Researcher: The target is a polymerase nucleotidyl transferase domain-containing protein from Chlamydiota: MLLKSASKILKQHKEELAEQGGRSLAIFGSVARNESTSKSDVDILIDFDSKRGVFAFVGLKSYLENLLDCNIDLVTKDALHPALKSKILCEAENVF

The starting binder is a nanobody: EVQLVESGGGLVQAGGSLRLSCVASGIIFIYAYIAWYRQPPGNERDWVATILGSYTVYADSVKGRFTVSRDNAKNTLYLQMNSLEPEDTATYYCWDGAFRIWGQGTLVTVSS

Computed backbone of the complex, before any changes:
Amino acid sequence: MLLKSASKILKQHKEELAEQGGRSLAIFGSVARNESTSKSDVDILIDFDSKRGVFAFVGLKSYLENLLDCNIDLVTKDALHPALKSKILCEAENVF
Amino acid sequence: EVQLVESGGGLVQAGGSLRLSCVASGIIFIYAYIAWYRQPPGNERDWVATILGSYTVYADSVKGRFTVSRDNAKNTLYLQMNSLEPEDTATYYCWDGAFRIWGQGTLVTVSS
Repeated sequence: MLLKSASKILKQHKEELAEQGGRSLAIFGSVARNESTSKSDVDILIDFDSKRGVFAFVGLKSYLENLLDCNIDLVTKDALHPALKSKILCEAENVF
Repeated sequence: EVQLVESGGGLVQAGGSLRLSCVASGIIFIYAYIAWYRQPPGNERDWVATILGSYTVYADSVKGRFTVSRDNAKNTLYLQMNSLEPEDTATYYCWDGAFRIWGQGTLVTVSS
């Protein structure tokens, strides 16, 4: 999936994503680097309200997978590992 | 409630191999941000390796010897440890970065 296509779809569903706890969302990884294939996962960096719990997080992941029709790697923004933090934040493309 | 359960630890000779597993109990979720840590006897918990989305990164001390992988169909994260050294002796923990959940640990002892 291309970065522009994923970003467009996600922006069109911003309100639904916010209702499910997605306060902000960015794309990183191979899609953000324009290196993705048809089999590539879409890596999403999200500001998620963790008080909603694990079931809500899994539900949001499933929603995104259905929306984009691909596998989603959903990563919370506030828990980025120090060894990867600057690389991911530098390459991430904000969607909303 | 979600728990992480490690398994696969044990006693192994130097130069040997072990594969550790980490499984989330209670629900199915995909390991998008998860790490392995280890705590040598009498020491602090040290970072070993991380999967974060499509990225994997390793501590310098284990590069080339350890490999992380995941099997989404089984909801399982693996740590393949090769060319083990006595300095690798530790309790190994998996950690979920989304919810900051620790496993209970699995002991690896490497004898010379």

Where does it sit?

Modeller: It covers the target's strand around V75 and the neighbouring helices bearing F57 and L84, with acidic D43 and D73 beside these hydrophobic residues. Numbering runs sequentially along each chain, without an antibody scheme. All structures and outcomes here are computed, not measured.

Researcher: Where does the candidate with I27L and Y33F stand against the starting sequence?

Modeller: Behind it in predicted binding. Originally, CDR1's I27 rests on target V54 and F55, while Y33 hydrogen-bonds to the backbone of target A79 and H81. Phenylalanine lacks the hydroxyl for those bonds, which may matter, but the candidate cannot be placed reliably.

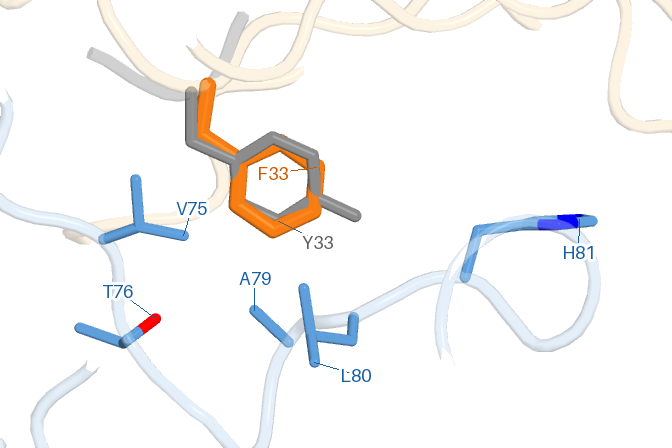
Y33F near target A79, L80 and H81, with the old side chain gray, the new one orange and target residues blue. Here and below, any dashes link polar atoms that lie close in one sampled model; the description keeps to bonds found in a majority of the models.

Researcher: Would Y33S with Y55R strengthen the grip?

Modeller: No, the predicted grip weakens. CDR2's Y55 lies against target F28, L84 and I88 and hydrogen-bonds to target R33 and E91. Replacing two well-connected tyrosines plausibly costs packing, though the new arrangement is uncertain.

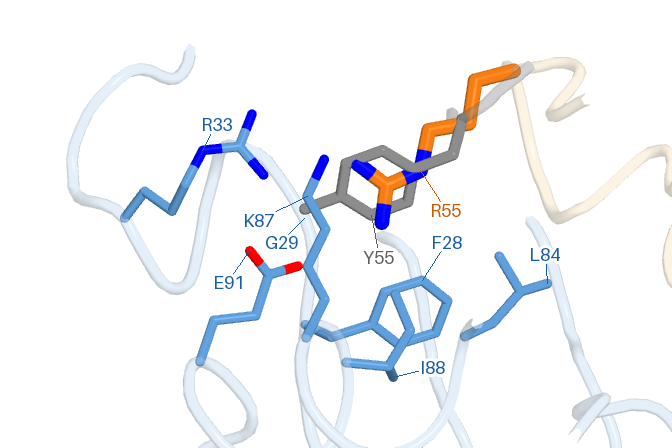
Y55R near target F28, R33 and E91.

Researcher: After S54D and Y55G, how well does it bind?

Modeller: About as well as before, by prediction, so neither mutation is kept. Glycine gives up the tyrosine's contacts, while D54 hydrogen-bonds to target S30 but sits near like-charged target D43. New contacts, including binder R100 to target T76, may compensate.

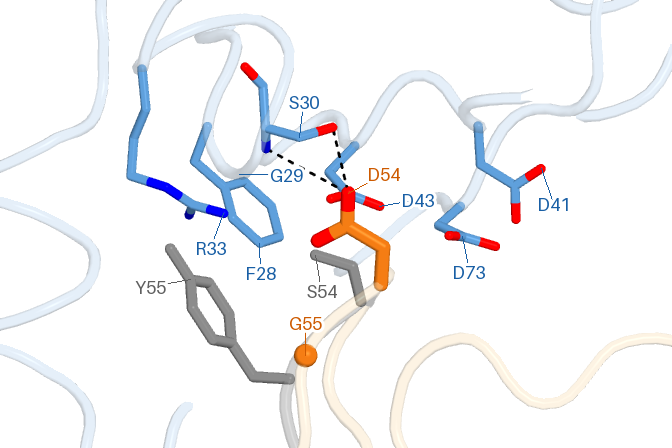
S54D and Y55G near target S30, R33 and D43.

Researcher: Would you expect G53S with Y55R to destabilise the complex?

Modeller: Yes, it is predicted to be less stable. Arginine at 55 could be repelled by target R33 and K87, but without a dependable structure that remains a guess.

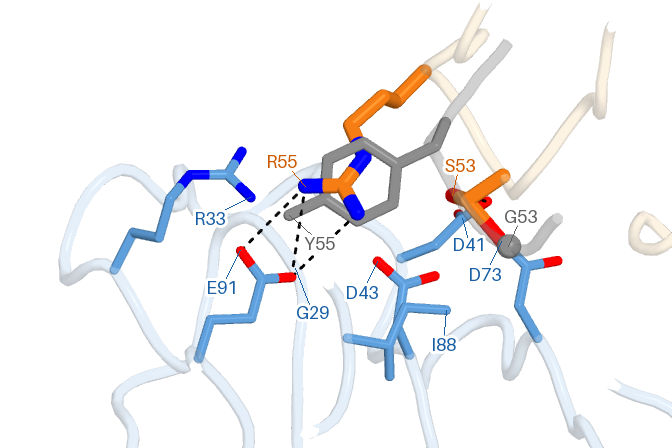
Y55R and G53S near target R33, D43 and E91.

Researcher: Where does Y33Q with A98N stand?

Modeller: Ahead in predicted binding, and it becomes the parent sequence. Q33 still touches target V75 and A79. In CDR3, N98 keeps alanine's contact with target F57 and adds hydrogen bonds to target T76 and the backbone of L74 and T76. An amide suits exposed strand backbone, though the mutations' contributions cannot be separated.

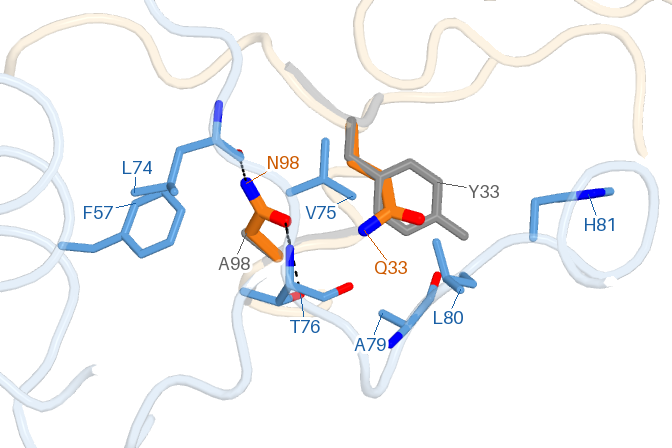
Y33Q and A98N near target F57, L74, T76 and A79.

Researcher: Would L52V with G53S tighten the grip?

Modeller: Yes, modelled binding strengthens, and both join the parent sequence. The smaller V52 keeps target V75, L84 and I88 but leaves F28 and L80. S53 now meets target F28 and D73 and hydrogen-bonds to D43, which glycine only grazed. The two may fit this mixed surface better together.

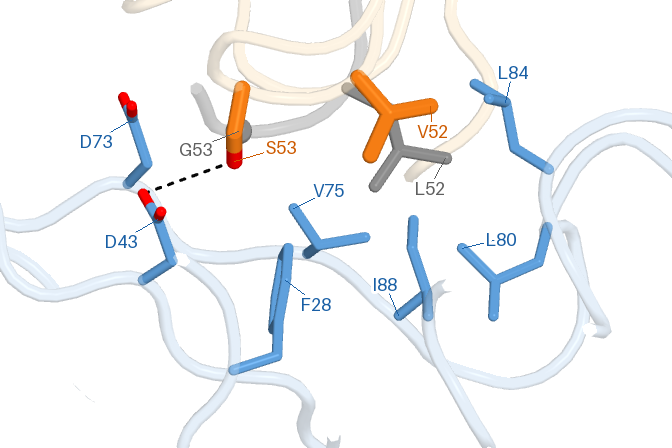
L52V and G53S near target F28, D43 and V75.

Researcher: How well does it bind after Y55W and W95M?

Modeller: Less well, the prediction suggests. W55 retains hydrophobic packing but loses the hydrogen bonds to target R33 and E91, a possible cost. M95 loses tryptophan's faint contact with target A79.

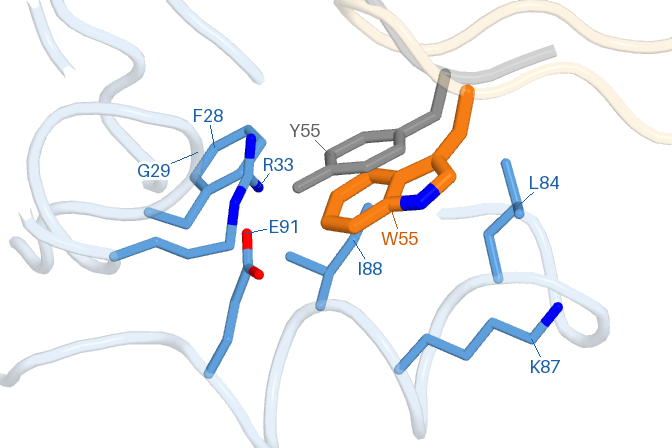
Y55W near target F28, R33 and E91.

Researcher: Would A32H with Q33L destabilise the complex?

Modeller: Yes, the predicted loss is large. H32 loses alanine's contact with target D73, and binder S53 loses its packing too. L33 touches the same residues that glutamine packed against but cannot hydrogen-bond to the backbone of target T76 and L80, suggesting that hydrophobic contact alone is insufficient here.

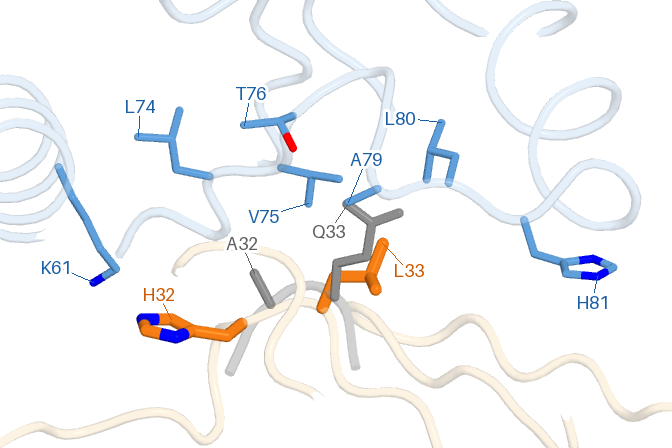
Q33L and A32H near target V75, T76 and L80.

Researcher: Where does G26V with G97R stand against the parent sequence?

Modeller: Behind in predicted binding. V26 makes no lasting contact. R97 reaches target A79 and H81, where glycine offered little, but neighbouring binder N98 loses target F57 and its bonds to the strand backbone. That looks like a poor trade.

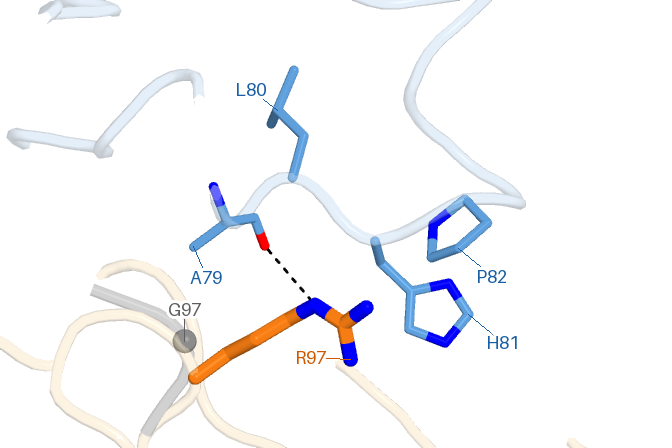
G97R near target A79 and H81.

Researcher: Would Y55K with F99L strengthen the grip?

Modeller: No, predicted binding stays roughly level, and the parent sequence stands. K55 forms a salt bridge with target E91 and lies along L84, K87 and I88, but approaches positive R33. L99 keeps phenylalanine's contacts with target V54 and F57, losing target G53.

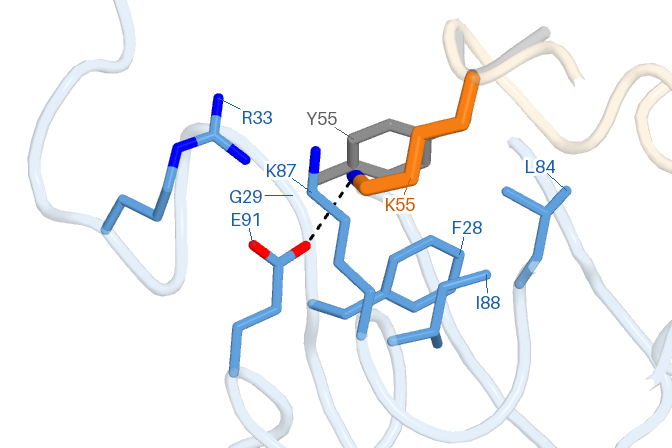
Y55K near target R33, I88 and E91.

Researcher: And how does it bind after I30L and Y55R?

Modeller: It is expected to bind less well. Position 30 has no stable contact either way. R55 pairs with target E91 but keeps only L84 of tyrosine's packing partners and sits near positive target R33 and K87, which may outweigh the salt bridge.

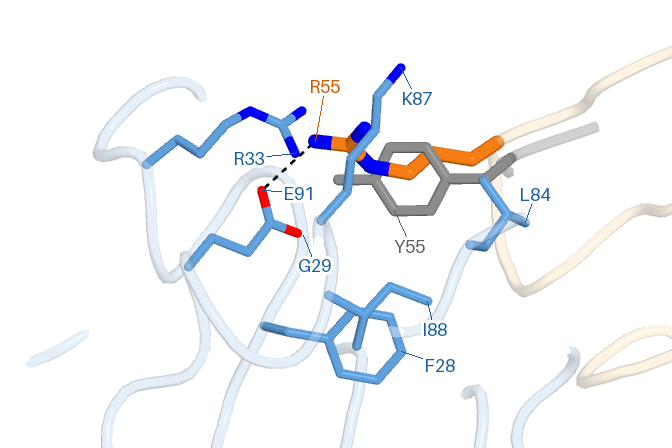
Y55R near target R33, K87 and E91.

Researcher: Would you expect S53N with Y55F to destabilise the complex?

Modeller: Yes, predicted stability falls sharply. N53 still bonds to target D43 but no longer lies against F28 and D73. F55 preserves the ring's packing without the bonds to target R33 and E91. Either loss could contribute.

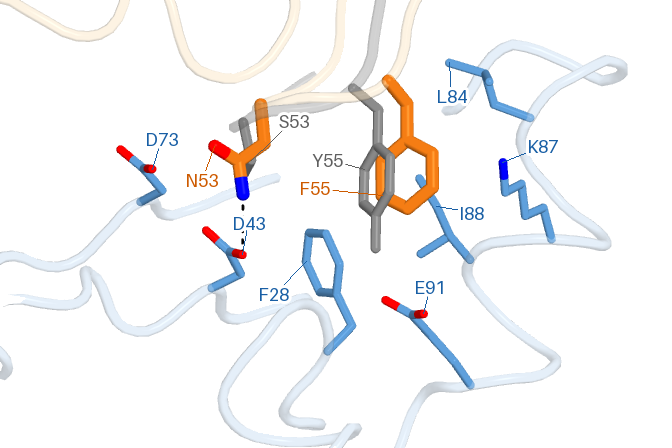
Y55F and S53N near target F28, D43, D73 and E91.

Researcher: Where does the candidate with I30V and T50S stand?

Modeller: Level in predicted binding, so it is not carried forward. Position 30 stays off the target, and binder S50 only brushes target H81, where threonine sat snugly. That contact seems dispensable.

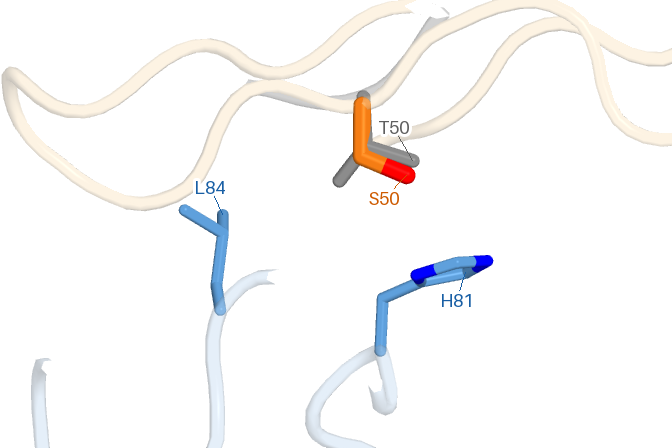
T50S near target H81 and L84.

Researcher: Would S53Y with Y55E improve the grip?

Modeller: No, the predicted grip is far weaker, and no trustworthy structure emerges to explain it. Tyrosine might crowd serine's place beside target D43 and D73, while glutamate removes the ring at 55 and might repel target E91.

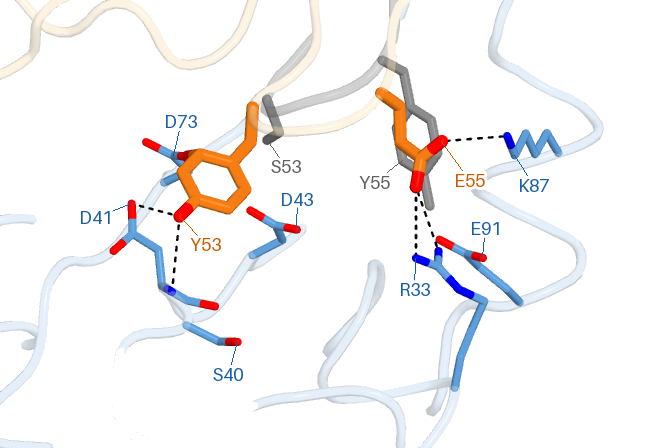
Y55E and S53Y near target D43, D73 and E91.

Researcher: After Y31T and F99L, how well does it bind?

Modeller: Far better, by prediction, and both enter the parent sequence. Y31 had no persistent contact, whereas T31 settles against target F57, which L99 also touches along with target V54. The smaller pair may fit this helix more closely. F99L also appeared in a level candidate, but Y55K could have masked a benefit there, so Y31T cannot take sole credit.

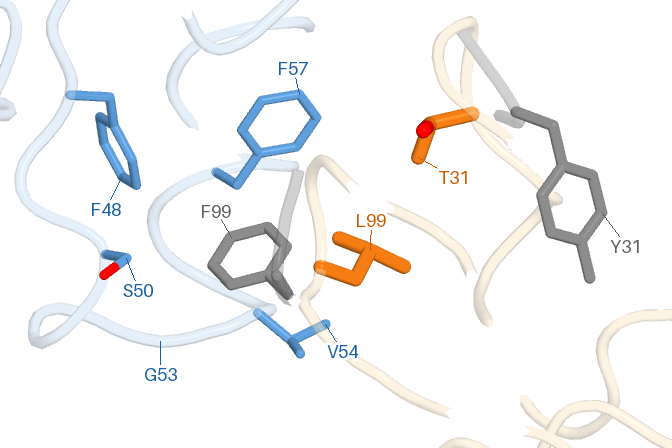
F99L and Y31T near target V54 and F57.

Researcher: Would V57A with G97A destabilise the complex?

Modeller: No, computed stability is about the same, and the parent sequence stays. Binder A57 keeps valine's contact with target L84 but loses A83, which binder W47 picks up. A97, like glycine, only skims target T76 and A79.

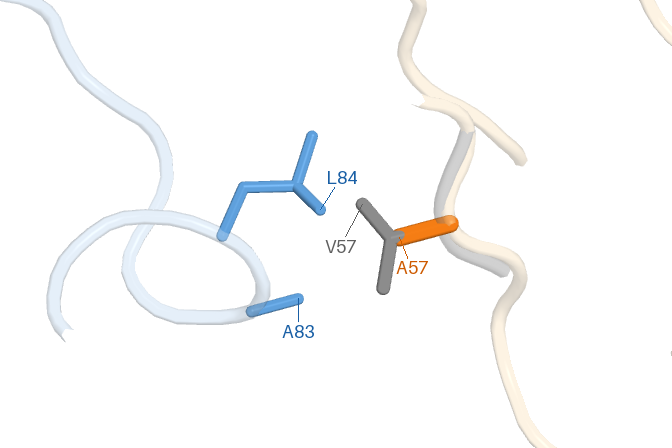
V57A near target A83 and L84.

Researcher: Which design is best overall?

Modeller: The one carrying Y31T, Y33Q, L52V, G53S, A98N and F99L. It is predicted to bind far better than the start, with a confidently modelled interface: EVQLVESGGGLVQAGGSLRLSCVASGIIFITAQIAWYRQPPGNERDWVATIVSSYTVYADSVKGRFTVSRDNAKNTLYLQMNSLEPEDTATYYCWDGNLRIWGQGTLVTVSS

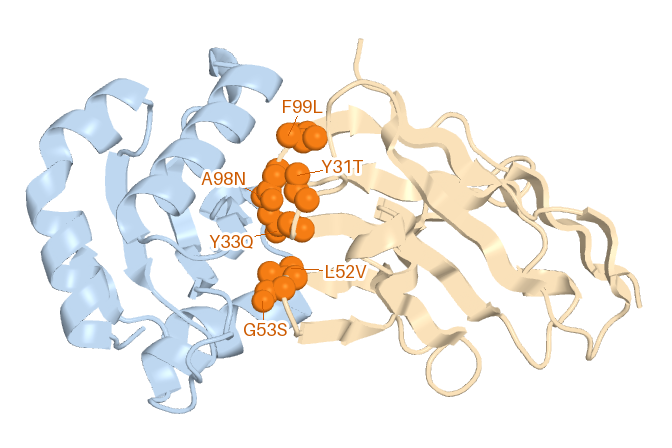
The final complex, with the target pale blue, the binder pale orange and side chains that differ from the start as orange spheres.

Researcher: What does this target want from a binder?

Modeller: The mutations came in pairs, so preferences at single positions are inferences. The predictions favor amides at binder 33 and 98, hydrogen-bonding to the target backbone at L74, T76 and L80. They favor threonine at 31 and leucine at 99 around target F57, valine at 52 on the hydrophobic patch of target V75, L84 and I88, and a small hydroxyl at 53 for target D43 and D73. Tyrosine at 55 combines packing with bonds to target R33 and E91, although candidates with glycine or lysine there hold level.

They disfavor the combinations that put bulk at binder 32, 53 or 97, a purely hydrophobic side chain or serine at 33, or arginine, glutamate or another aromatic at 55. Modest trimming at binder 30, 50 and 57 appears tolerated.